# Side-chain swaps in a nanobody against RimI

A tryptophan on one strand of the target, close to a helix and several loops, was the landmark of this binding site. The target was the ribosomal protein S18 acetylase RimI from Streptoalloteichus, possibly just one domain of it, and the binder was a 122-residue nanobody. All structures and changes in binding described here came from computation, with no experimental measurement.

Target sequence: MSEYVIRPVQASDTDTVERMMALSDMCLGTGLGPVTRSQMLHDLADPAFAAFAACSAKDGAVLGVAEVRVLDTERYQQLVSTLPPGTLPARKDGDRLGWLGNEAVHPSHRRRGIGGRLRDVMLDWLRDRGCTAVYTLHWLSSPTSSSLPLLVAAGFTVVGVLPEYWTPTSLEAEGSRCLHCGPQCHCTAYLMHLPHL

Starting nanobody: QVQLQESGGGLVQAGGSLRLSCAVSGSGGSLYSTDWYRQAPGKQRELVASLFRYGTTNYADSVKGRFTITRDNAKNTVYLQMNSLKPEDTAVYYCHAAYISPGNIFATSDYWGQGTQVTVSS

Co-folded model of the target and the binder:
Amino acid sequence: MSEYVIRPVQASDTDTVERMMALSDMCLGTGLGPVTRSQMLHDLADPAFAAFAACSAKDGAVLGVAEVRVLDTERYQQLVSTLPPGTLPARKDGDRLGWLGNEAVHPSHRRRGIGGRLRDVMLDWLRDRGCTAVYTLHWLSSPTSSSLPLLVAAGFTVVGVLPEYWTPTSLEAEGSRCLHCGPQCHCTAYLMHLPHL
Amino acid sequence: QVQLQESGGGLVQAGGSLRLSCAVSGSGGSLYSTDWYRQAPGKQRELVASLFRYGTTNYADSVKGRFTITRDNAKNTVYLQMNSLKPEDTAVYYCHAAYISPGNIFATSDYWGQGTQVTVSS
């Protein structure tokens, strides 16, 4: 039995960044996971963004990864603009919003509580920054990661159903592929909301 | 790769109208927005109008009520109708498209046209 620790990922820790991106590619699929190393390093420099890795205490292997962000005005407007009108609930006065980003747990290390701990770390990180509500996007048919039971247990509810969410991206030539559907993705995304953090 | 080609710029008298076109070729995946920016001599490039994926629009205060952004999906072409033009609208106008990163909806791949000159005379 190997223990693990969850720690923040630093841009200067190039080995952990590479292992995190490799795990994301394996679990989320090329073209459907993180975009580039350059974008990851840009995000890691943003104080409104954080990434966490679950690392084996034995050998430092990355067993799980999670990304989290505070939504400023610009990023909230980006979220709204990507959704059909009326998808989001009315924003309450004084809300400070968080976003749970990509999350992946190595398939060989599931059922060890890693996903639940990563979710809890992300929510605590947001709570420490004064966030009062949280949004996330859930990949309904993921064959390698299932966060839906953990999200429901934490109080998230579905506020939007986004069929064919990745289909336009999957139709690009060269390297895009959905781990569930193959070359042309037909998966549904759930937009999920935790109204009281 | 995504390529953007503007057309329709030129010289026009104050109070006149002009329609800019931006033909979009190629595919970047999931479209986030198509936008018009402008840059006057000695000034920073500024956002003029945005058309988002589901039809919502946004305009700079200086052009509200005078400019209209639209899209013809069949031609994959975005238009900027500019009415009641003023000398202060003189600028190079740039078409811009942003496509959503599949792994991070807050990251975009940005594509720019070469620009087209609009000159509004008194």
């Amino acid at each position: 039995m190997s223990e693990y620790v969850i720690r923040p990922v630093q841009a200067s820790d190039t080995d952990t960044v590479e292992r995190m991106m490799a795990l994301s590619d394996m679990c989320l699929g090329t073209g459907l996971g993180p975009v580039t190393r350059s974008q990851m390093l840009h995000d890691l420099a943003d104080p409104a963004f954080a990434a966490f890795a679950a690392c084996s205490a034995k050998d430092g292997a990355v067993l799980g990864v999670a990304e989290v962000r505070v939504l400023d005005t610009e990023r909230y407007q980006q979220l709204v603009s990507t959704l059909p009108p009326g998808t989001l609930p009315a924003r309450k006065d004084g809300d400070r919003l968080g976003w749970l980003g990509n999350e992946a747990v190595h398939p060989s290390h599931r059922r060890r509580g890693i996903g639940g701990r990563l979710r809890d770390v992300m929510l605590d990180w947001l709570r420490d920054r004064g966030c009062t509500a949280v949004y996330t996007l859930h990949w309904l048919s993921s064959p390698t990661s299932s966060s839906l039971p953990l999200l429901v247990a934490a109080g998230f509810t579905v506020v939007g159903v986004l069929p064919e969410y990745w289909t336009p991206t999957s139709l690009e030539a060269e390297g895009s592929r959905c781990l569930h559907c193959g070359p042309q993705c037909h998966c549904t995304a759930y937009l999920m909301h935790l109204p009281h953090l | 790769q995504v390529q953007l080609q503007e057309s329709g710029g030129g010289l026009v008298q104050a109070g006149g109208s002009l329609r800019l076109s931006c033909a979009v070729s190629g595919s970047g995946g999931s479209l986030y927005s198509t936008d018009w920016y402008r840059q006057a001599p000695g000034k920073q490039r500024e956002l003029v109008a945005s058309l988002f994926r589901y039809g919502t629009t946004n305009y700079a205060d200086s052009v509200k009520g005078r400019f209209t952004i639209t899209r013809d999906n069949a031609k994959n072409t975005v238009y900027l109708q500019m009415n009641s033009l003023k000398p202060e609208d003189t600028a190079v106008y740039y078409c811009h498209a942003a496509y959503i990163s599949p792994g991070n909806i807050f990251a975009t791949s940005d594509y720019w046209g070469q620009g087209t000159q609009v000159t509004v005379s008194s």

Numbering runs sequentially along each chain, without an antibody scheme. That tryptophan, target Trp99, met Ile105 and Phe106 of the binder's CDR3 loop. Binder Tyr32 in CDR1, with Phe52 and Tyr54 in CDR2, covered the target stretch from Gln78 to Pro85. Each step was compared with the template, meaning the best design up to that point.

## Step 1: Gly29Ala and Phe106Met

Gly29Ala with Phe106Met ranked lower than the starting template. Binder Gly29 in CDR1 had made a backbone hydrogen bond to target Glu172, while Phe106 lay against target Arg69, Leu71, Arg75, Gln78 and Trp99. The variant could not be placed reliably. Methionine may have covered that patch less well than a flat ring, but either swap could have been responsible.

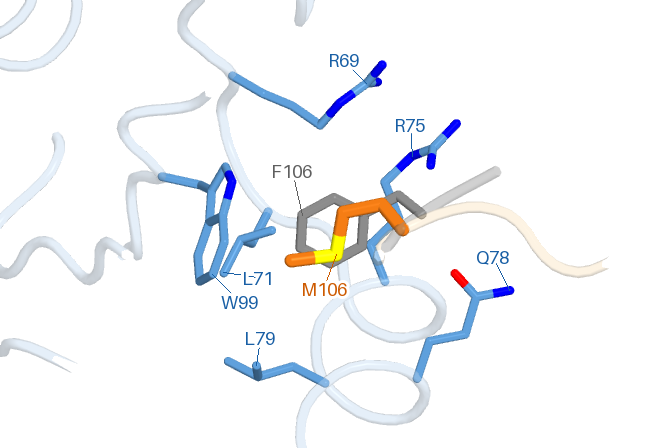
Binder Phe106Met near target Arg69, Arg75 and Trp99, with the old side chain gray, the new one orange and target residues blue. Only one of the repeated predictions is pictured each time, with dashes for its possible hydrogen bonds; only those that persist from model to model count as bonds in the text.

## Step 2: Gly29Ile and Tyr54Met

Pairing Gly29Ile with Tyr54Met gave a weaker expected binder. Binder Tyr54 had rested on target Thr82, Leu83, Pro84 and Pro85, and aromatic rings often sit well against prolines. With no dependable model of the new complex, losing the ring could not be separated from adding bulk at position 29.

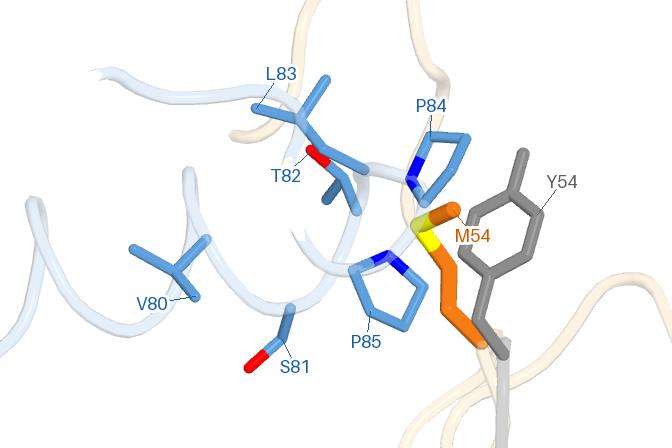
Binder Tyr54Met, overlaid on the earlier pose, beside target Thr82, Leu83, Pro84 and Pro85.

## Step 3: Phe52Ser

Phe52Ser ranked lower. The binder's ring had leaned on Ser81 of the target helix, and the variant's position was uncertain. Serine probably offered too little surface there, though the ring may also have supported neighboring binder loops.

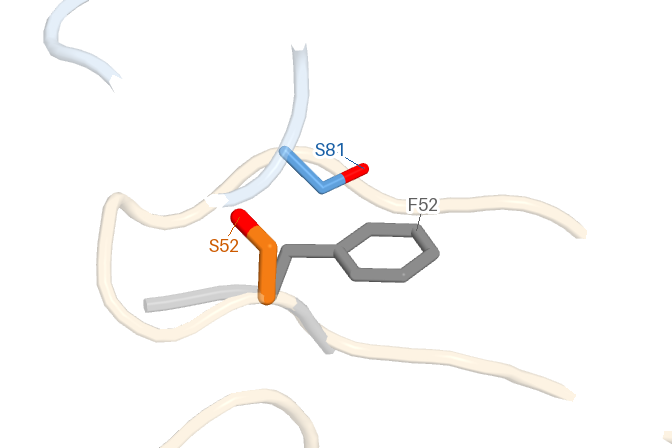
Binder Phe52Ser, overlaid on the earlier pose, next to target Ser81.

## Step 4: Ile105Trp

With Ile105Trp, the nanobody was expected to bind more weakly. Isoleucine had fitted against target Leu79 and Trp99, a natural setting for a branched hydrocarbon. No convincing pose emerged for tryptophan, which may simply have been too large.

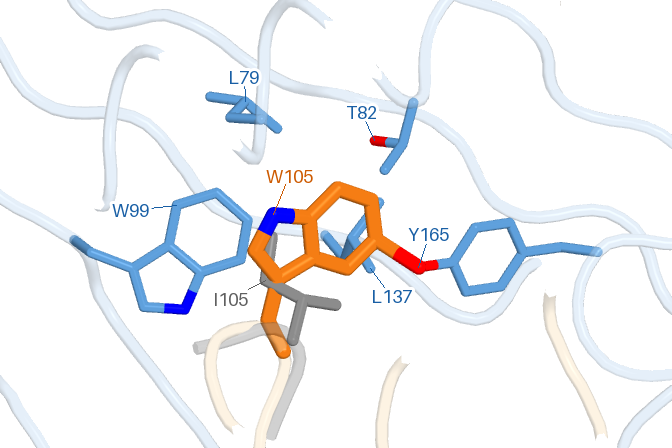
Binder Ile105Trp among target Leu79, Thr82, Trp99, Leu137 and Tyr165.

## Step 5: Gly29Phe and Phe106Met

Gly29Phe plus Phe106Met also ranked below the template. The binder's bond from Gly29 to target Glu172 and its ring contacts around target Trp99 gave way to an unresolved pose. Phe106Met was shared with step 1, making it a suspect, but it was never tested alone.

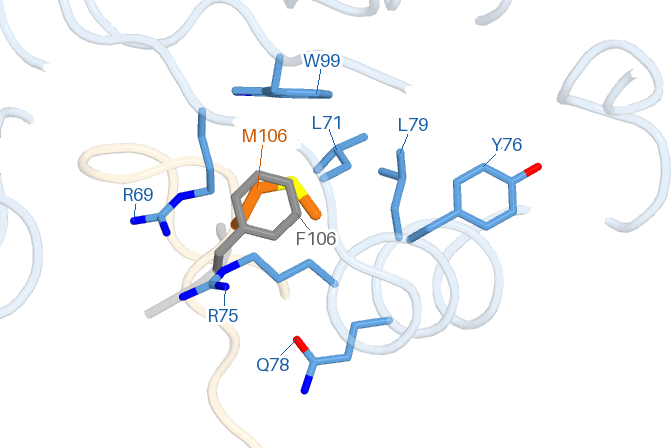
Binder Phe106Met beside target Arg69, Leu71, Arg75 and Trp99.

## Step 6: Pro102Thr and Phe106Tyr

The combination of Pro102Thr and Phe106Tyr ranked lower. Binder Pro102 in CDR3 had touched target Gly31, Leu32 and Thr169, with a backbone hydrogen bond to Trp166. Threonine could have loosened the loop, or tyrosine's hydroxyl could have lacked room. The complex was too uncertain to tell.

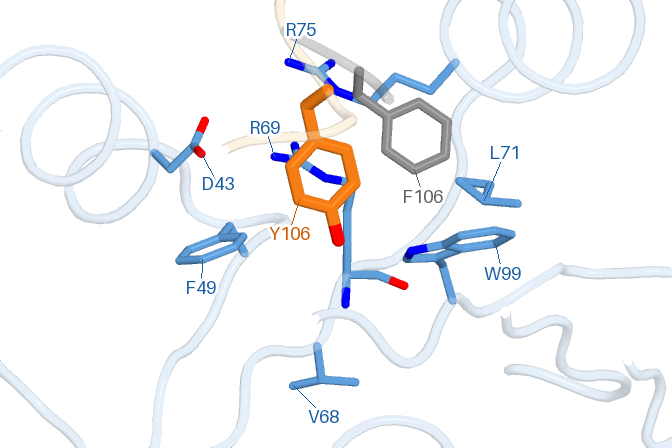
Binder Phe106Tyr, overlaid on the earlier pose, near target Asp43, Arg69, Arg75 and Trp99.

## Step 7: Asn104Phe

Asn104Phe was expected to be a weaker binder. This CDR3 asparagine had hydrogen-bonded to target Asp43, and the variant had no trustworthy pose. A phenyl ring cannot donate that bond, so it was probably a poor neighbor for the carboxylate.

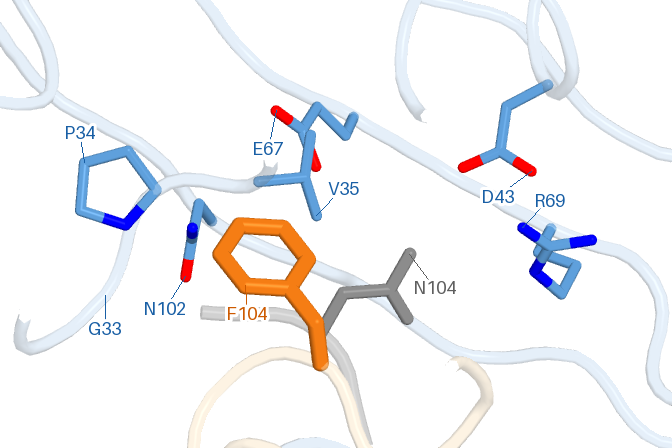
Binder Asn104Phe near target Val35, Asp43, Glu67 and Arg69.

## Step 8: Phe106Arg

On its own, Phe106Arg ranked lower. The binder's phenylalanine had occupied a patch that included target Arg69 and Arg75, and its replacement left the binding position unclear. Trading a nonpolar ring for another positive charge was plausibly unfavorable there.

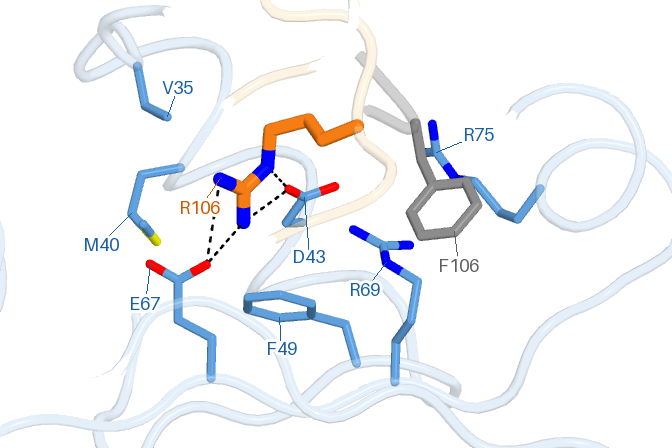
Binder Phe106Arg near target Asp43, Glu67, Arg69 and Arg75.

## Step 9: Ser30Thr and Gly103Leu

Ser30Thr with Gly103Leu ranked higher and became the template. In CDR1, binder Ser30 had only grazed target Tyr165, Pro168 and Thr169, whereas threonine hydrogen-bonded to Thr169.

In CDR3, Gly103 had made backbone hydrogen bonds to target Gly33 and Asn102. Leucine kept the latter and added packing against target Leu28, Leu32, Gly33 and Asn102. It seemed to fill space that glycine left empty, although either swap could have supplied the gain.

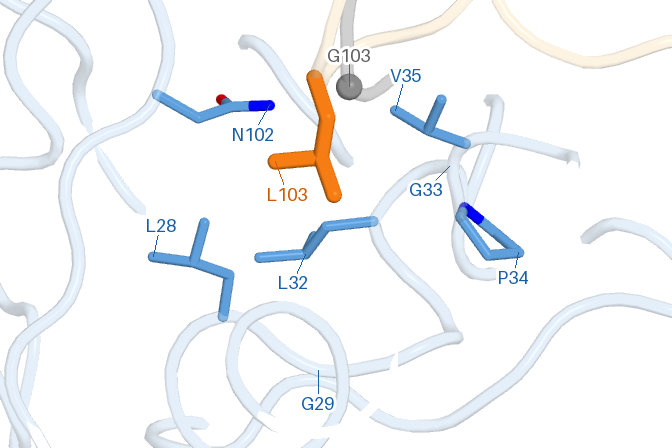
Binder Gly103Leu among target Leu28, Leu32, Gly33 and Asn102.

## Step 10: Gly29Met

Gly29Met ranked about level with the template, which was retained. By then binder Gly29 merely brushed target Pro168, Thr169 and Glu172, and methionine found no lasting partner. The position apparently tolerated bulk in this background without benefiting from it.

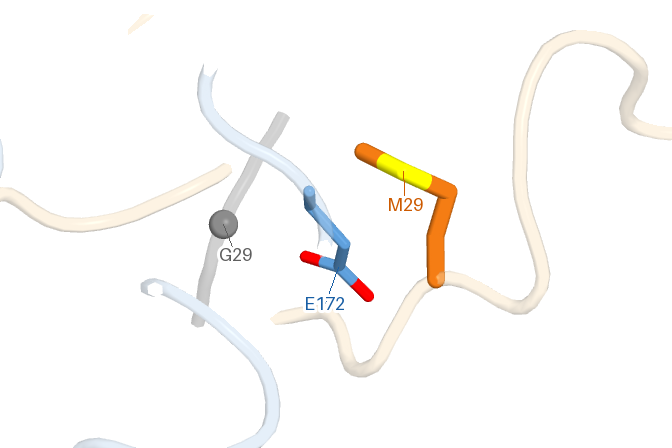
Binder Gly29Met near target Glu172, with the old binder overlaid on the new pose.

## Step 11: Pro102Ser and Leu103Trp

Together, Pro102Ser and Leu103Trp gave a stronger expected binder, and both were carried forward. Binder Pro102 had been lying against target Leu32, Gly33 and Thr169. Serine instead touched Val35 and formed a backbone-to-backbone hydrogen bond with Leu32, perhaps using the amide hydrogen that proline lacks.

Binder Trp103 kept leucine's packing on target Leu28 and Asn102 but not its other contacts. Binder Arg53 gained a hydrogen bond to the backbone of target Glu164, while Thr30 lost its bond to target Thr169. The gain could not be assigned to either swap.

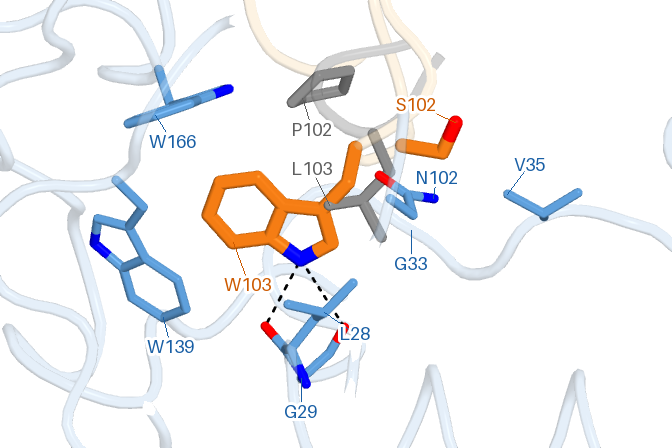
Binder Pro102Ser and Leu103Trp near target Leu28, Val35, Asn102 and Trp139.

## Step 12: Ser27Gly and Tyr54His

Ser27Gly with Tyr54His ranked far lower. In CDR1, binder Ser27 had touched target Ser170, while glycine scarcely reached Glu172. His54 bonded to the backbone of target Leu83 and packed against Leu83 and Pro85, but lost tyrosine's contacts with Thr82 and Pro84.

Binder Ile105 gained contact with target Leu79, but the bonds from binder Arg53 to target Glu164 and binder Asn104 to target Asp43 disappeared. The new hydrogen bond apparently could not offset the losses.

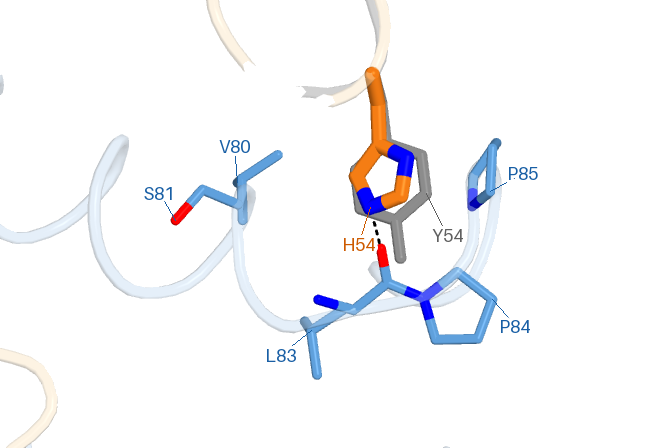
Binder Tyr54His near target Leu83, Pro84 and Pro85, with the old binder overlaid on the new pose.

## Step 13: Ser27Thr and Tyr32Phe

Predicted binding was much weaker with Ser27Thr and Tyr32Phe. Binder position 27 moved from target Ser170 to Glu172. Phe32 kept tyrosine's contacts with target Gln78 and Thr82 but lost Ser81. The hydroxyl may have mattered, yet these small contact changes did not explain so large a drop.

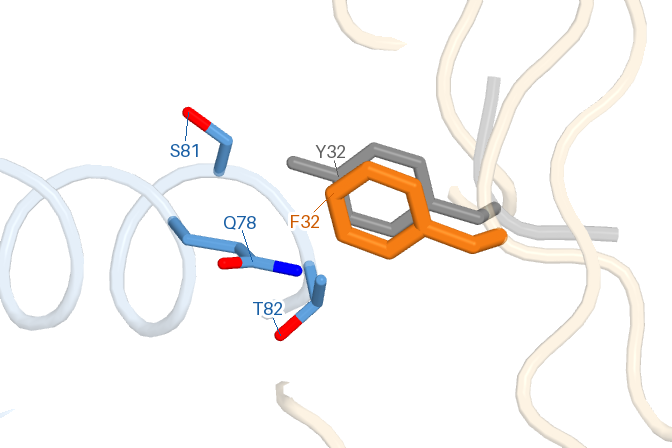
Binder Tyr32Phe against target Gln78, Ser81 and Thr82.

## Step 14: Tyr54Ile

Tyr54Ile alone ranked far below the template. Isoleucine touched target Val80 in place of Thr82, Leu83 and Pro84, and the whole nanobody shifted. Binder Tyr32 lost target Thr82, binder Phe52 lost target Ser81, and binder Arg53 lost its bond to target Glu164.

New contacts from these shifted loops, with target Gln77, Leu79 and Ser81, did not compensate. The tyrosine probably helped set the binder's orientation, a job that hydrophobicity alone could not do.

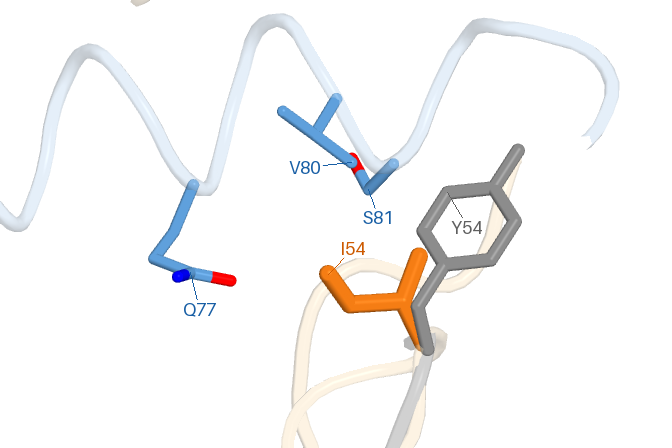
Binder Tyr54Ile near target Gln77, Val80 and Ser81, with the old binder overlaid on the new pose.

## Step 15: Ser102Lys

Ser102Lys was expected to be a stronger binder and became the new template. Serine's contacts with target Leu32 and Val35 were exchanged for packing on Trp139 and Trp166, plus a backbone hydrogen bond to Trp166. Lysine's long hydrocarbon stem suits aromatic surfaces, and its charge can interact favorably with them, which may explain the gain.

Binder Trp103 also gained a backbone hydrogen bond to target Asn102, and binder Ile105 regained target Leu79.

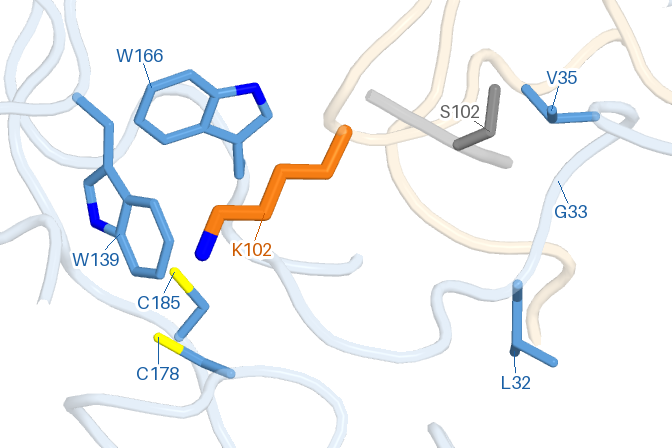
Binder Ser102Lys near target Leu32, Val35, Trp139 and Trp166.

## Step 16: Ser27Thr and Phe106Pro

Combining Ser27Thr with Phe106Pro ranked much lower. Binder Ser27 had been touching target Ala173, and Phe106 had spanned target Arg69, Leu71, Arg75, Gln78, Leu79 and Trp99. The variant yielded no credible pose. Proline removed the aromatic ring and may have distorted CDR3, but Ser27Thr also featured in the large drop of step 13.

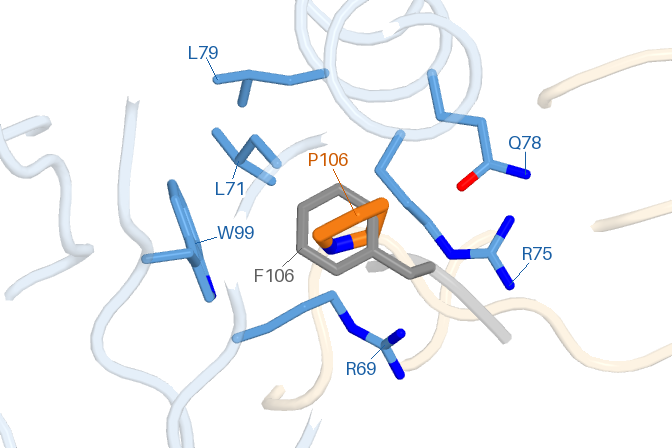
Binder Phe106Pro near target Arg69, Arg75, Leu79 and Trp99.

## Step 17: Thr30Val and Arg53Pro

Thr30Val with Arg53Pro ranked lower. Binder Thr30 had packed against target Trp166 and bonded to its backbone, and valine kept only the packing. Binder Arg53 in CDR2 had bonded to the backbones of target Glu164 and Tyr165 while lying against Tyr165, whereas proline only skimmed Ser81.

Binder Lys102 gained packing and a backbone bond with target Leu32. Still, both swaps removed hydrogen bonds to the same target loop, a likely reason for the decline.

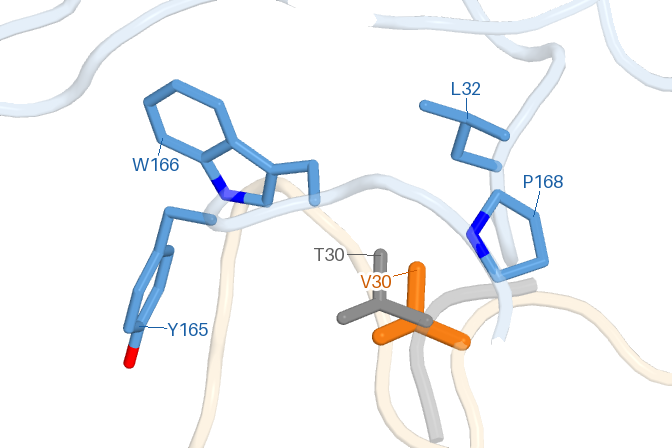
Binder Thr30Val beside target Leu32, Tyr165, Trp166 and Pro168.

## The resulting design

The best design was the template from step 15, carrying Ser30Thr, Pro102Lys and Gly103Trp relative to the start. It ranked far higher than the starting nanobody, though its modelled interface was only moderately certain.

Final nanobody: QVQLQESGGGLVQAGGSLRLSCAVSGSGGTLYSTDWYRQAPGKQRELVASLFRYGTTNYADSVKGRFTITRDNAKNTVYLQMNSLKPEDTAVYYCHAAYISKWNIFATSDYWGQGTQVTVSS

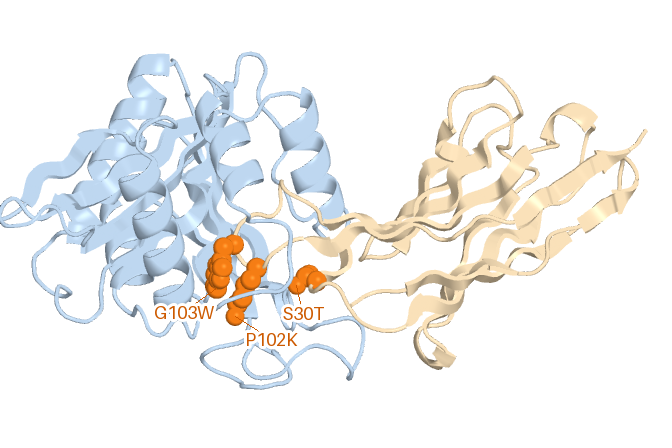
The final complex, with the target pale blue, the binder pale orange and side chains that differ from the start as orange spheres.

## What this target wanted from a binder

The predictions favored a CDR3 with substantial side chains matched to their surroundings. Binder Lys102 lay against target Trp139 and Trp166, and was the only gain isolated by a single swap. Binder Trp103 packed on target Leu28, Asn102 and Trp139, though it arrived as part of a pair. Beside target Trp99, the preference was for a compact hydrophobe at binder position 105 and phenylalanine at 106.

Along the target helix and the prolines following it, the models favored keeping binder Tyr32, Phe52 and Tyr54, with the clearest evidence for Tyr54. The target backbone from Glu164 to Trp166 appeared to suit hydrogen-bonding side chains such as binder Thr30 and Arg53.

The swaps to avoid, on these predictions, were serine at binder position 52, isoleucine at 54, tryptophan at 105, arginine at 106 and phenylalanine at 104, although Asn104's bond to target Asp43 was not a feature of the final model. Changes at binder Ser27 always accompanied large drops but were never tested alone, and methionine at position 29 offered no predicted benefit.